# Mutating a nanobody against a Mycoplasmatota acyl carrier protein

The target is an acyl carrier protein from Mycoplasmatota, a member of a family that shuttles acyl chains between enzymes. The site is mostly helical, with exposed leucines and valines among polar and charged residues.

Target sequence: MNFQDIVFKELKKLTKKPFDLDTLIKDLNIDSLDLVLLVSDLESKFKIEIKDEELMNLKTINDIIDIINQKYIK

Starting nanobody (VHH): QWQLVESGGGLVQAGGSLRLSCTASGFSIRYYLLGWYRQTAGNEREWVAFISDSGSITYADSVKGRFTISRDNAKNTVYLQMNSLKPEDTAVYYCAAIRFGDYIEIHWGQGTPVTVSS

Predicted starting complex, target first:
């Protein structure tokens, strides 16, 4: 499963800014409501739970993909 | 130190109404995205409604038209008005305050049970 393609597709719905794996989430100008809904959708899609302390440490787009890889049960 | 406390839950007949309140202490809700979630036994917590610091609102499809979220920053409180209640709305309801700055801050309440009898 290509988590990067899925995450990039969802992010393109929320921002028109160009981005890559190293882009800071805060620099995408995505509304906080949209970000919360995105996280909720990803948890549901991949059947994972992202703990509060893990969310607090997400800074880049790559961090989102890394946490999915860490928690996804193959 | 930082705390969210829900109140207003209880037992109500189907078709009835309840108003939930969630009051913050130790921080100001002014800059936070506020939300309500609910959880039934054996299931994951699901979001119900959100209201942003700018006043933008969204509802889950299952409650749209029946529930209304609002905030009163002066009282440091977020509300959920629940009308036309159904047995399916039976759950423990949690409020949350979320802020996106350099770090994502999340505060959860302890939950308030709501039971809707048929």

Numbering runs sequentially along each chain and follows no antibody scheme. Every structure and binding effect here is computed, not measured.

Initially, binder L33 (CDR1), W47 (framework), F50 and T58 (CDR2), and I98 and F100 (CDR3) cover the target's S32–L37 stretch. Binder I104 and I106 (CDR3) rest against target L55. Binder D102 forms a salt bridge with target K26, and binder W108 hydrogen-bonds to target D52. Note that both chains have an L33.

## F100→Y

The binder bearing F100→Y is predicted to perform about like the running best, here the starting design. Phenylalanine touches target S32, L35 and V36. Tyrosine keeps L35 but trades the others for I25 and K26, hydrogen-bonding to the K26 backbone. The gains and losses may cancel, and F100 stays.

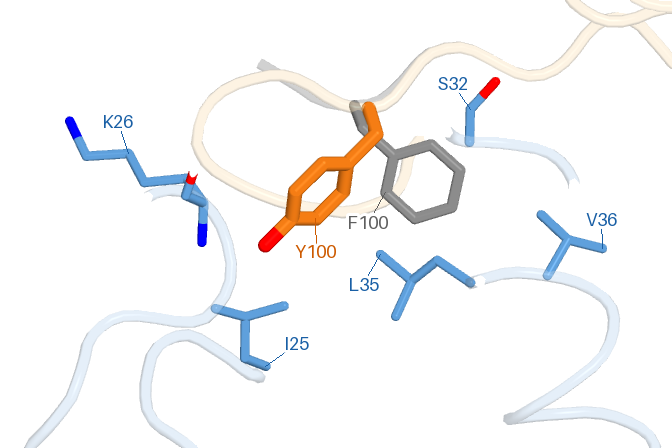
F100→Y near target I25, K26, S32, L35 and V36, with the old side chain gray, the new one orange and target residues blue. In every panel, a dashed line is a polar contact in that particular model; the description keeps to bonds found in a majority of the models.

## L33→M

The L33→M mutant is expected to bind less avidly than the running best. The binder's leucine sits against target S32, L33 and V36, whereas the mutant cannot be placed reliably. Methionine is also hydrophobic, so its longer, floppier shape may be the problem.

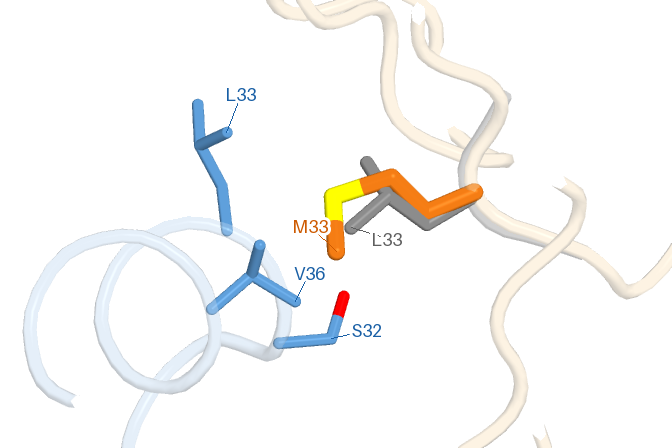
Binder L33→M beside target S32, L33 and V36.

## F50→T

The F50→T variant is predicted to show weaker binding than the running best. The binder's ring spans target L33, V36 and L37, and threonine is probably too small and polar to cover them, though its own contacts are uncertain.

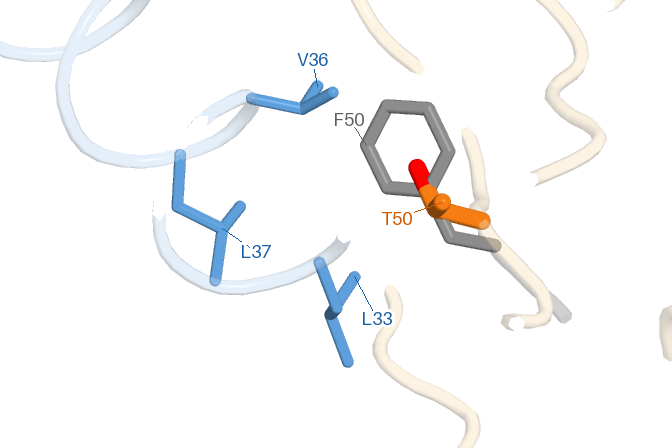
F50→T beside target L33, V36 and L37.

## I104→Y

The binder bearing I104→Y is predicted to outperform the running best. Isoleucine touches target L55, while tyrosine also reaches M56. Binder I106 loses its contact with L55, but the ring's broader coverage apparently more than compensates. Y104 is carried forward.

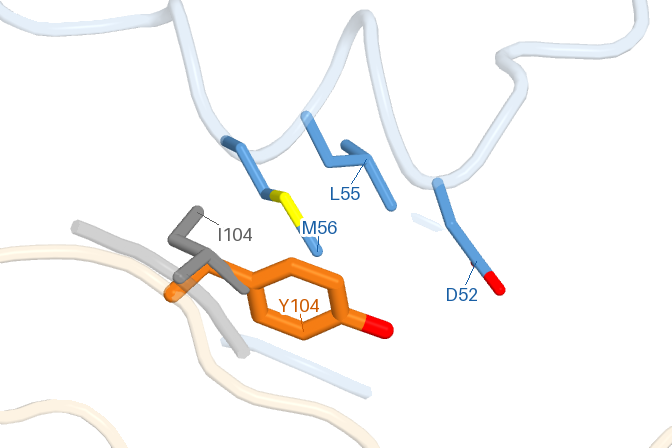
I104→Y with target D52, L55 and M56.

## F100→R

The F100→R mutant is expected to bind far less avidly than the running best. No dependable model of the complex emerges. The ring that lies on target S32, L35 and V36 gives way to a charged group, likely costly to bury on this mostly nonpolar patch.

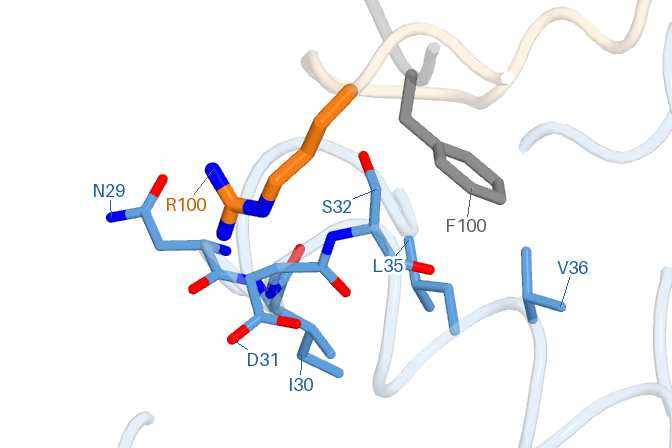
F100→R laid onto the earlier design's pose, near target D31, S32, L35 and V36.

## L33→I

The L33→I variant is computed to show weaker binding than the running best. Isoleucine keeps target S32 and L33 but loses V36, perhaps because it branches closer to the backbone. Framework contacts also shift: binder Y37 replaces W47 in hydrogen-bonding to target S40, and W47 bonds to target D41 instead.

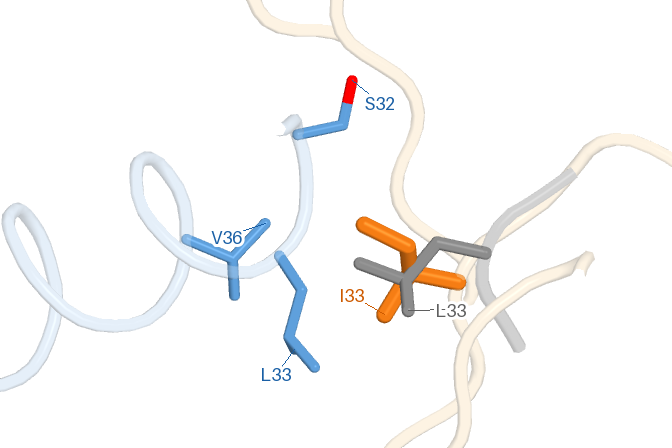
Binder L33→I against target S32, L33 and V36.

## L33→Y

The binder bearing L33→Y is predicted to underperform the running best by a wide margin. Its position on the target is unclear, but a rigid ring may not fit where leucine meets target S32, L33 and V36.

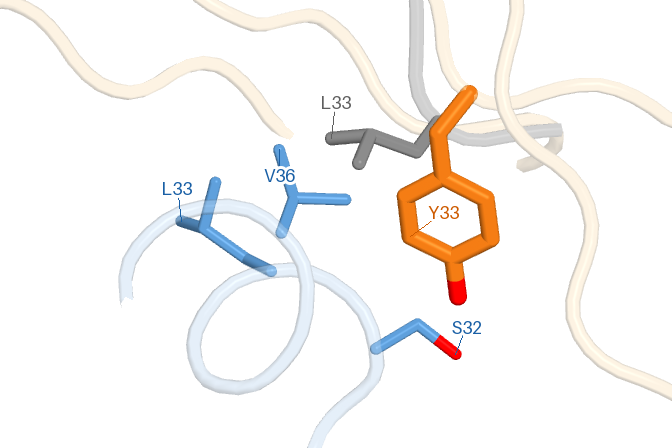
Binder L33→Y with target S32, L33 and V36.

## T58→M

The T58→M mutant is expected to bind about as well as the running best. Threonine only grazes target L33 and L37 in the current design, while methionine lies against both. The added contact brings no evident benefit, so T58 stays.

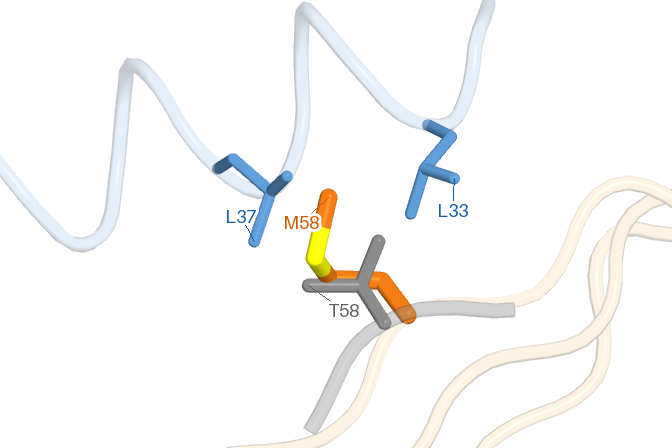
T58→M beside target L33 and L37.

## F50→R + F100→M + Y104→W

The F50→R + F100→M + Y104→W variant is predicted to show much weaker binding than the running best. The original rings cover the target's S32–L37 stretch, L55 and M56, and the new contacts are unresolved. Arginine facing target leucines is a plausible culprit, but the mutations cannot be separated.

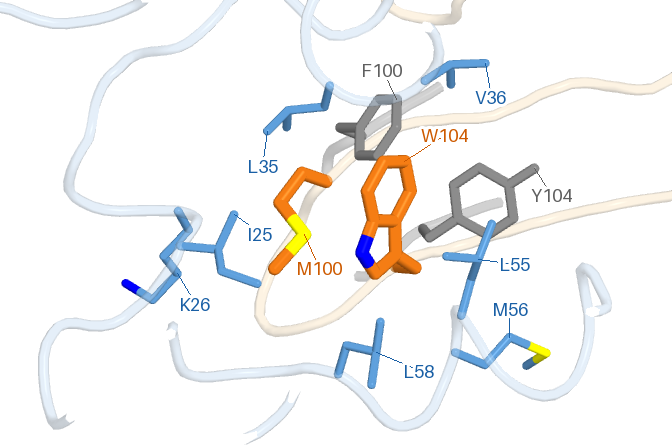
Y104→W and F100→M near target L35, V36, L55 and M56.

## L33→Q

The binder bearing L33→Q is predicted to fall far short of the running best. The model settles on no trustworthy arrangement. A polar amide probably substitutes poorly for leucine against the hydrocarbon side chains of target L33 and V36.

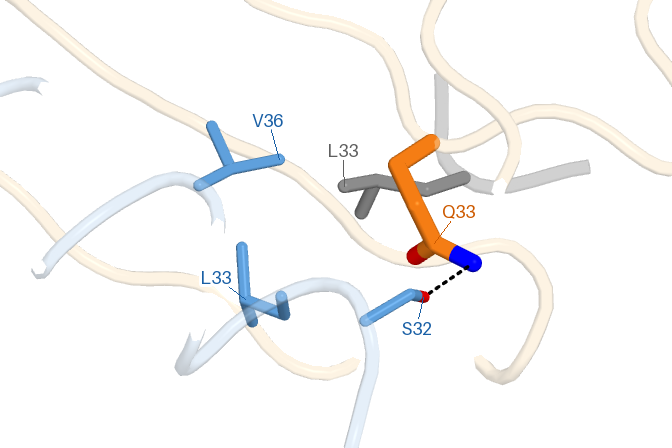
Binder L33→Q near target S32, L33 and V36.

## R99→F + D102→T + Y103→R

The R99→F + D102→T + Y103→R mutant is expected to bind less avidly than the running best. Beforehand, binder R99 makes no lasting contact, Y103 brushes target M56, and D102 pairs with target K26. Losing that salt bridge could matter, as could reshaping CDR3, but the mutant's geometry is too uncertain to say.

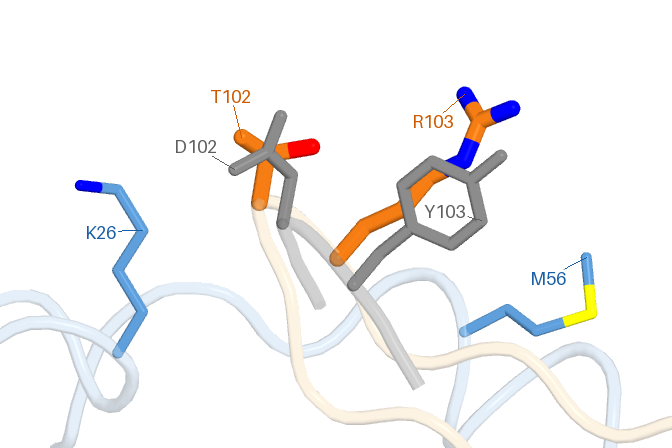
Y103→R and D102→T with target K26 and M56.

## F50→H + F100→I + G101→K

The F50→H + F100→I + G101→K variant is computed to show much weaker binding than the running best. It replaces both phenylalanines on target V36 and puts a positive charge where glycine skims target K26. Any of these could hurt, and no reliable structure distinguishes them.

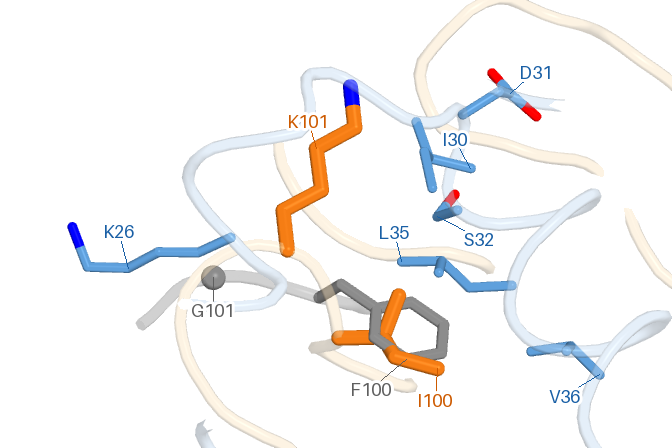
F100→I and G101→K near target K26, S32, L35 and V36.

## F100→W

The binder bearing F100→W is predicted to outperform the running best by a wide margin. Tryptophan keeps target S32, L35 and V36, reaches V39, and hydrogen-bonds through its backbone to S32. Binder D102 also settles against target K26. The larger ring seems to fill this hydrophobic surface more completely, and W100 is carried forward.

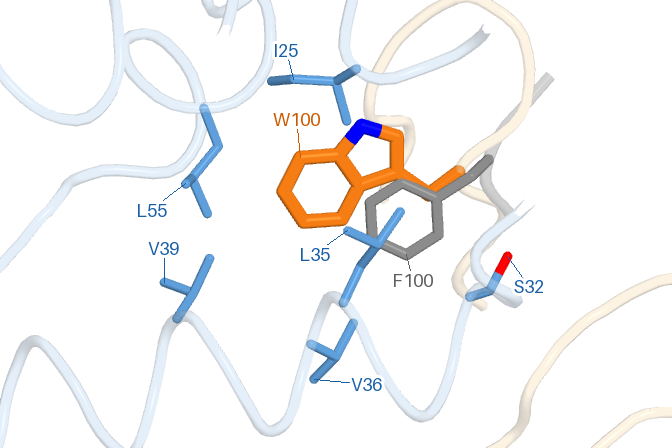
F100→W among target I25, S32, L35, V36, V39 and L55.

## Y31→S + T58→V + I106→V

The Y31→S + T58→V + I106→V mutant is expected to bind more avidly than the running best. Binder position 31 (CDR1) makes no stable contact either way, V58 rests on target L37 where threonine only grazes it, and V106 keeps isoleucine's contact with target D52.

Meanwhile, binder Y104 gains a hydrogen bond to target D52, and W100 loses target V36. The smaller V106 might give Y104 room to adjust, but no single mutation can take the credit. All three are carried forward.

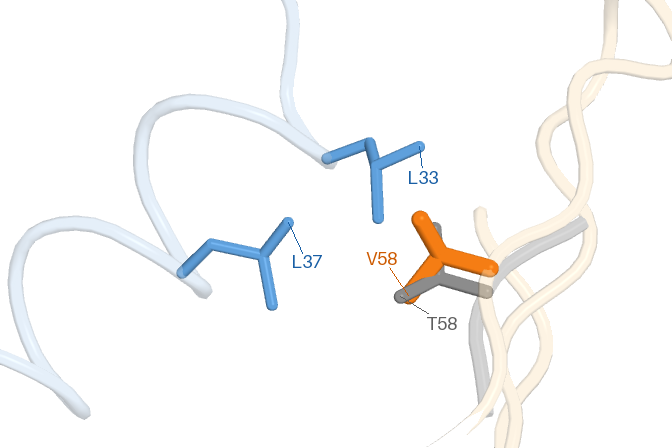
T58→V beside target L33 and L37.

## L33→I + S56→E + Y104→R

The L33→I + S56→E + Y104→R variant is predicted to show much weaker binding than the running best. Binder I33 again misses target V36. In CDR2, a serine that brushes target L33 becomes a glutamate near target D31, where the like charges may repel.

Binder R104 loses tyrosine's contact with target M56, but forms a salt bridge with D52 and a hydrogen bond to the I50 backbone. Those attractive contacts do not rescue the combination, and only L33→I has been tested alone.

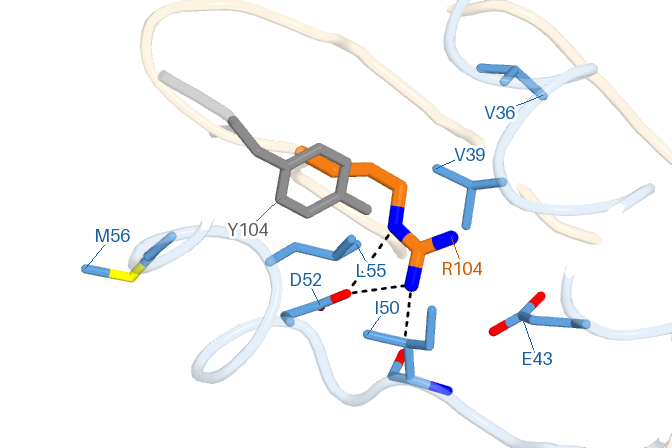
Y104→R near target I50, D52, L55 and M56.

## Y104→P

The binder bearing Y104→P is predicted to underperform the running best severely. Proline retains target M56 but loses L55 and D52, including the hydrogen bond. Binder W100 also gives up target V39 and its bond to S32, and now touches L55. Although D102 regains its salt bridge to target K26, the spread of changes suggests that proline distorts CDR3.

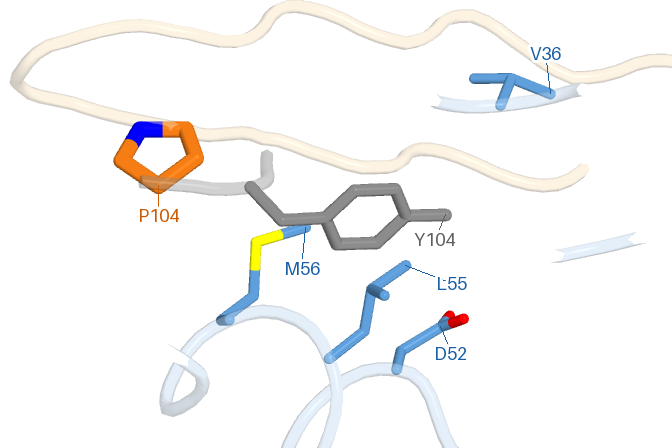
Y104→P with target V36, D52, L55 and M56.

## F50→Y

The F50→Y mutant is expected to bind much as the running best does. Either ring covers target L33, V36 and L37, so the hydroxyl appears tolerated without adding anything. F50 stays.

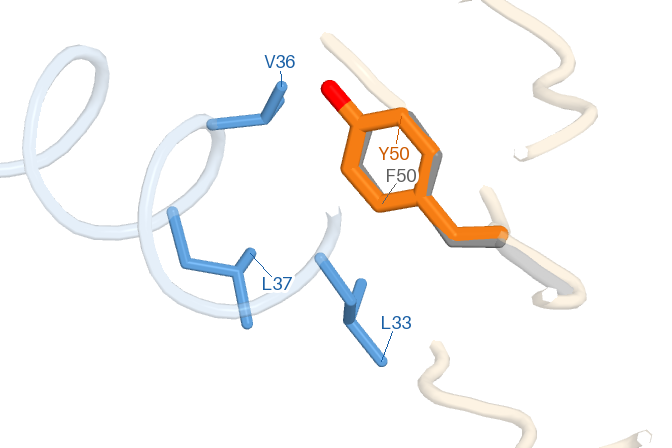
F50→Y against target L33, V36 and L37.

## The final design and what the target wants

The overall best carries Y31→S + T58→V + F100→W + I104→Y + I106→V. It is predicted to bind far better than the starting design, and its interface is modelled with confidence.

Final sequence: QWQLVESGGGLVQAGGSLRLSCTASGFSIRSYLLGWYRQTAGNEREWVAFISDSGSIVYADSVKGRFTISRDNAKNTVYLQMNSLKPEDTAVYYCAAIRWGDYYEVHWGQGTPVTVSS

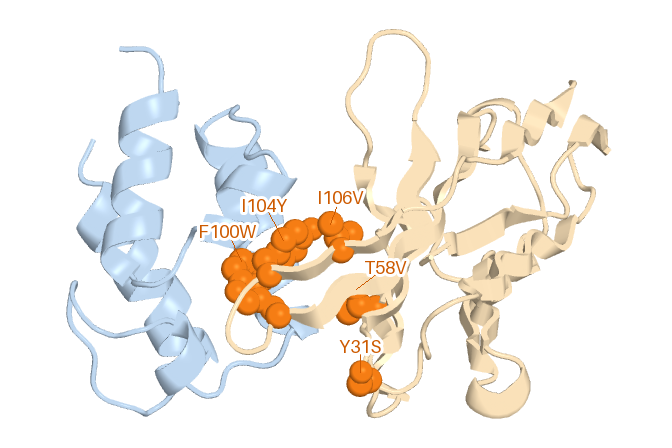
The final complex, with the target pale blue, the binder pale orange and side chains that differ from the start as orange spheres.

The predictions favor aromatic side chains over the target's hydrophobic helices. That means tryptophan at binder position 100 against target L35 and V39, and phenylalanine or tyrosine at 50 across target L33, V36 and L37. At 104 they favor tyrosine, which covers target L55 and M56 and can hydrogen-bond to D52. Binder position 33 prefers leucine to every replacement tried, even isoleucine.

Position 58 is more forgiving, accepting threonine, methionine or valine. Framework W47 and W108 contribute hydrogen bonds to target S40 and D52, though neither is varied here.

The predictions argue against threonine at binder position 50, arginine at 100, proline at 104 and bulky or polar residues at 33. An acidic residue facing target D31 also looks risky, but that evidence comes only from a combined mutant.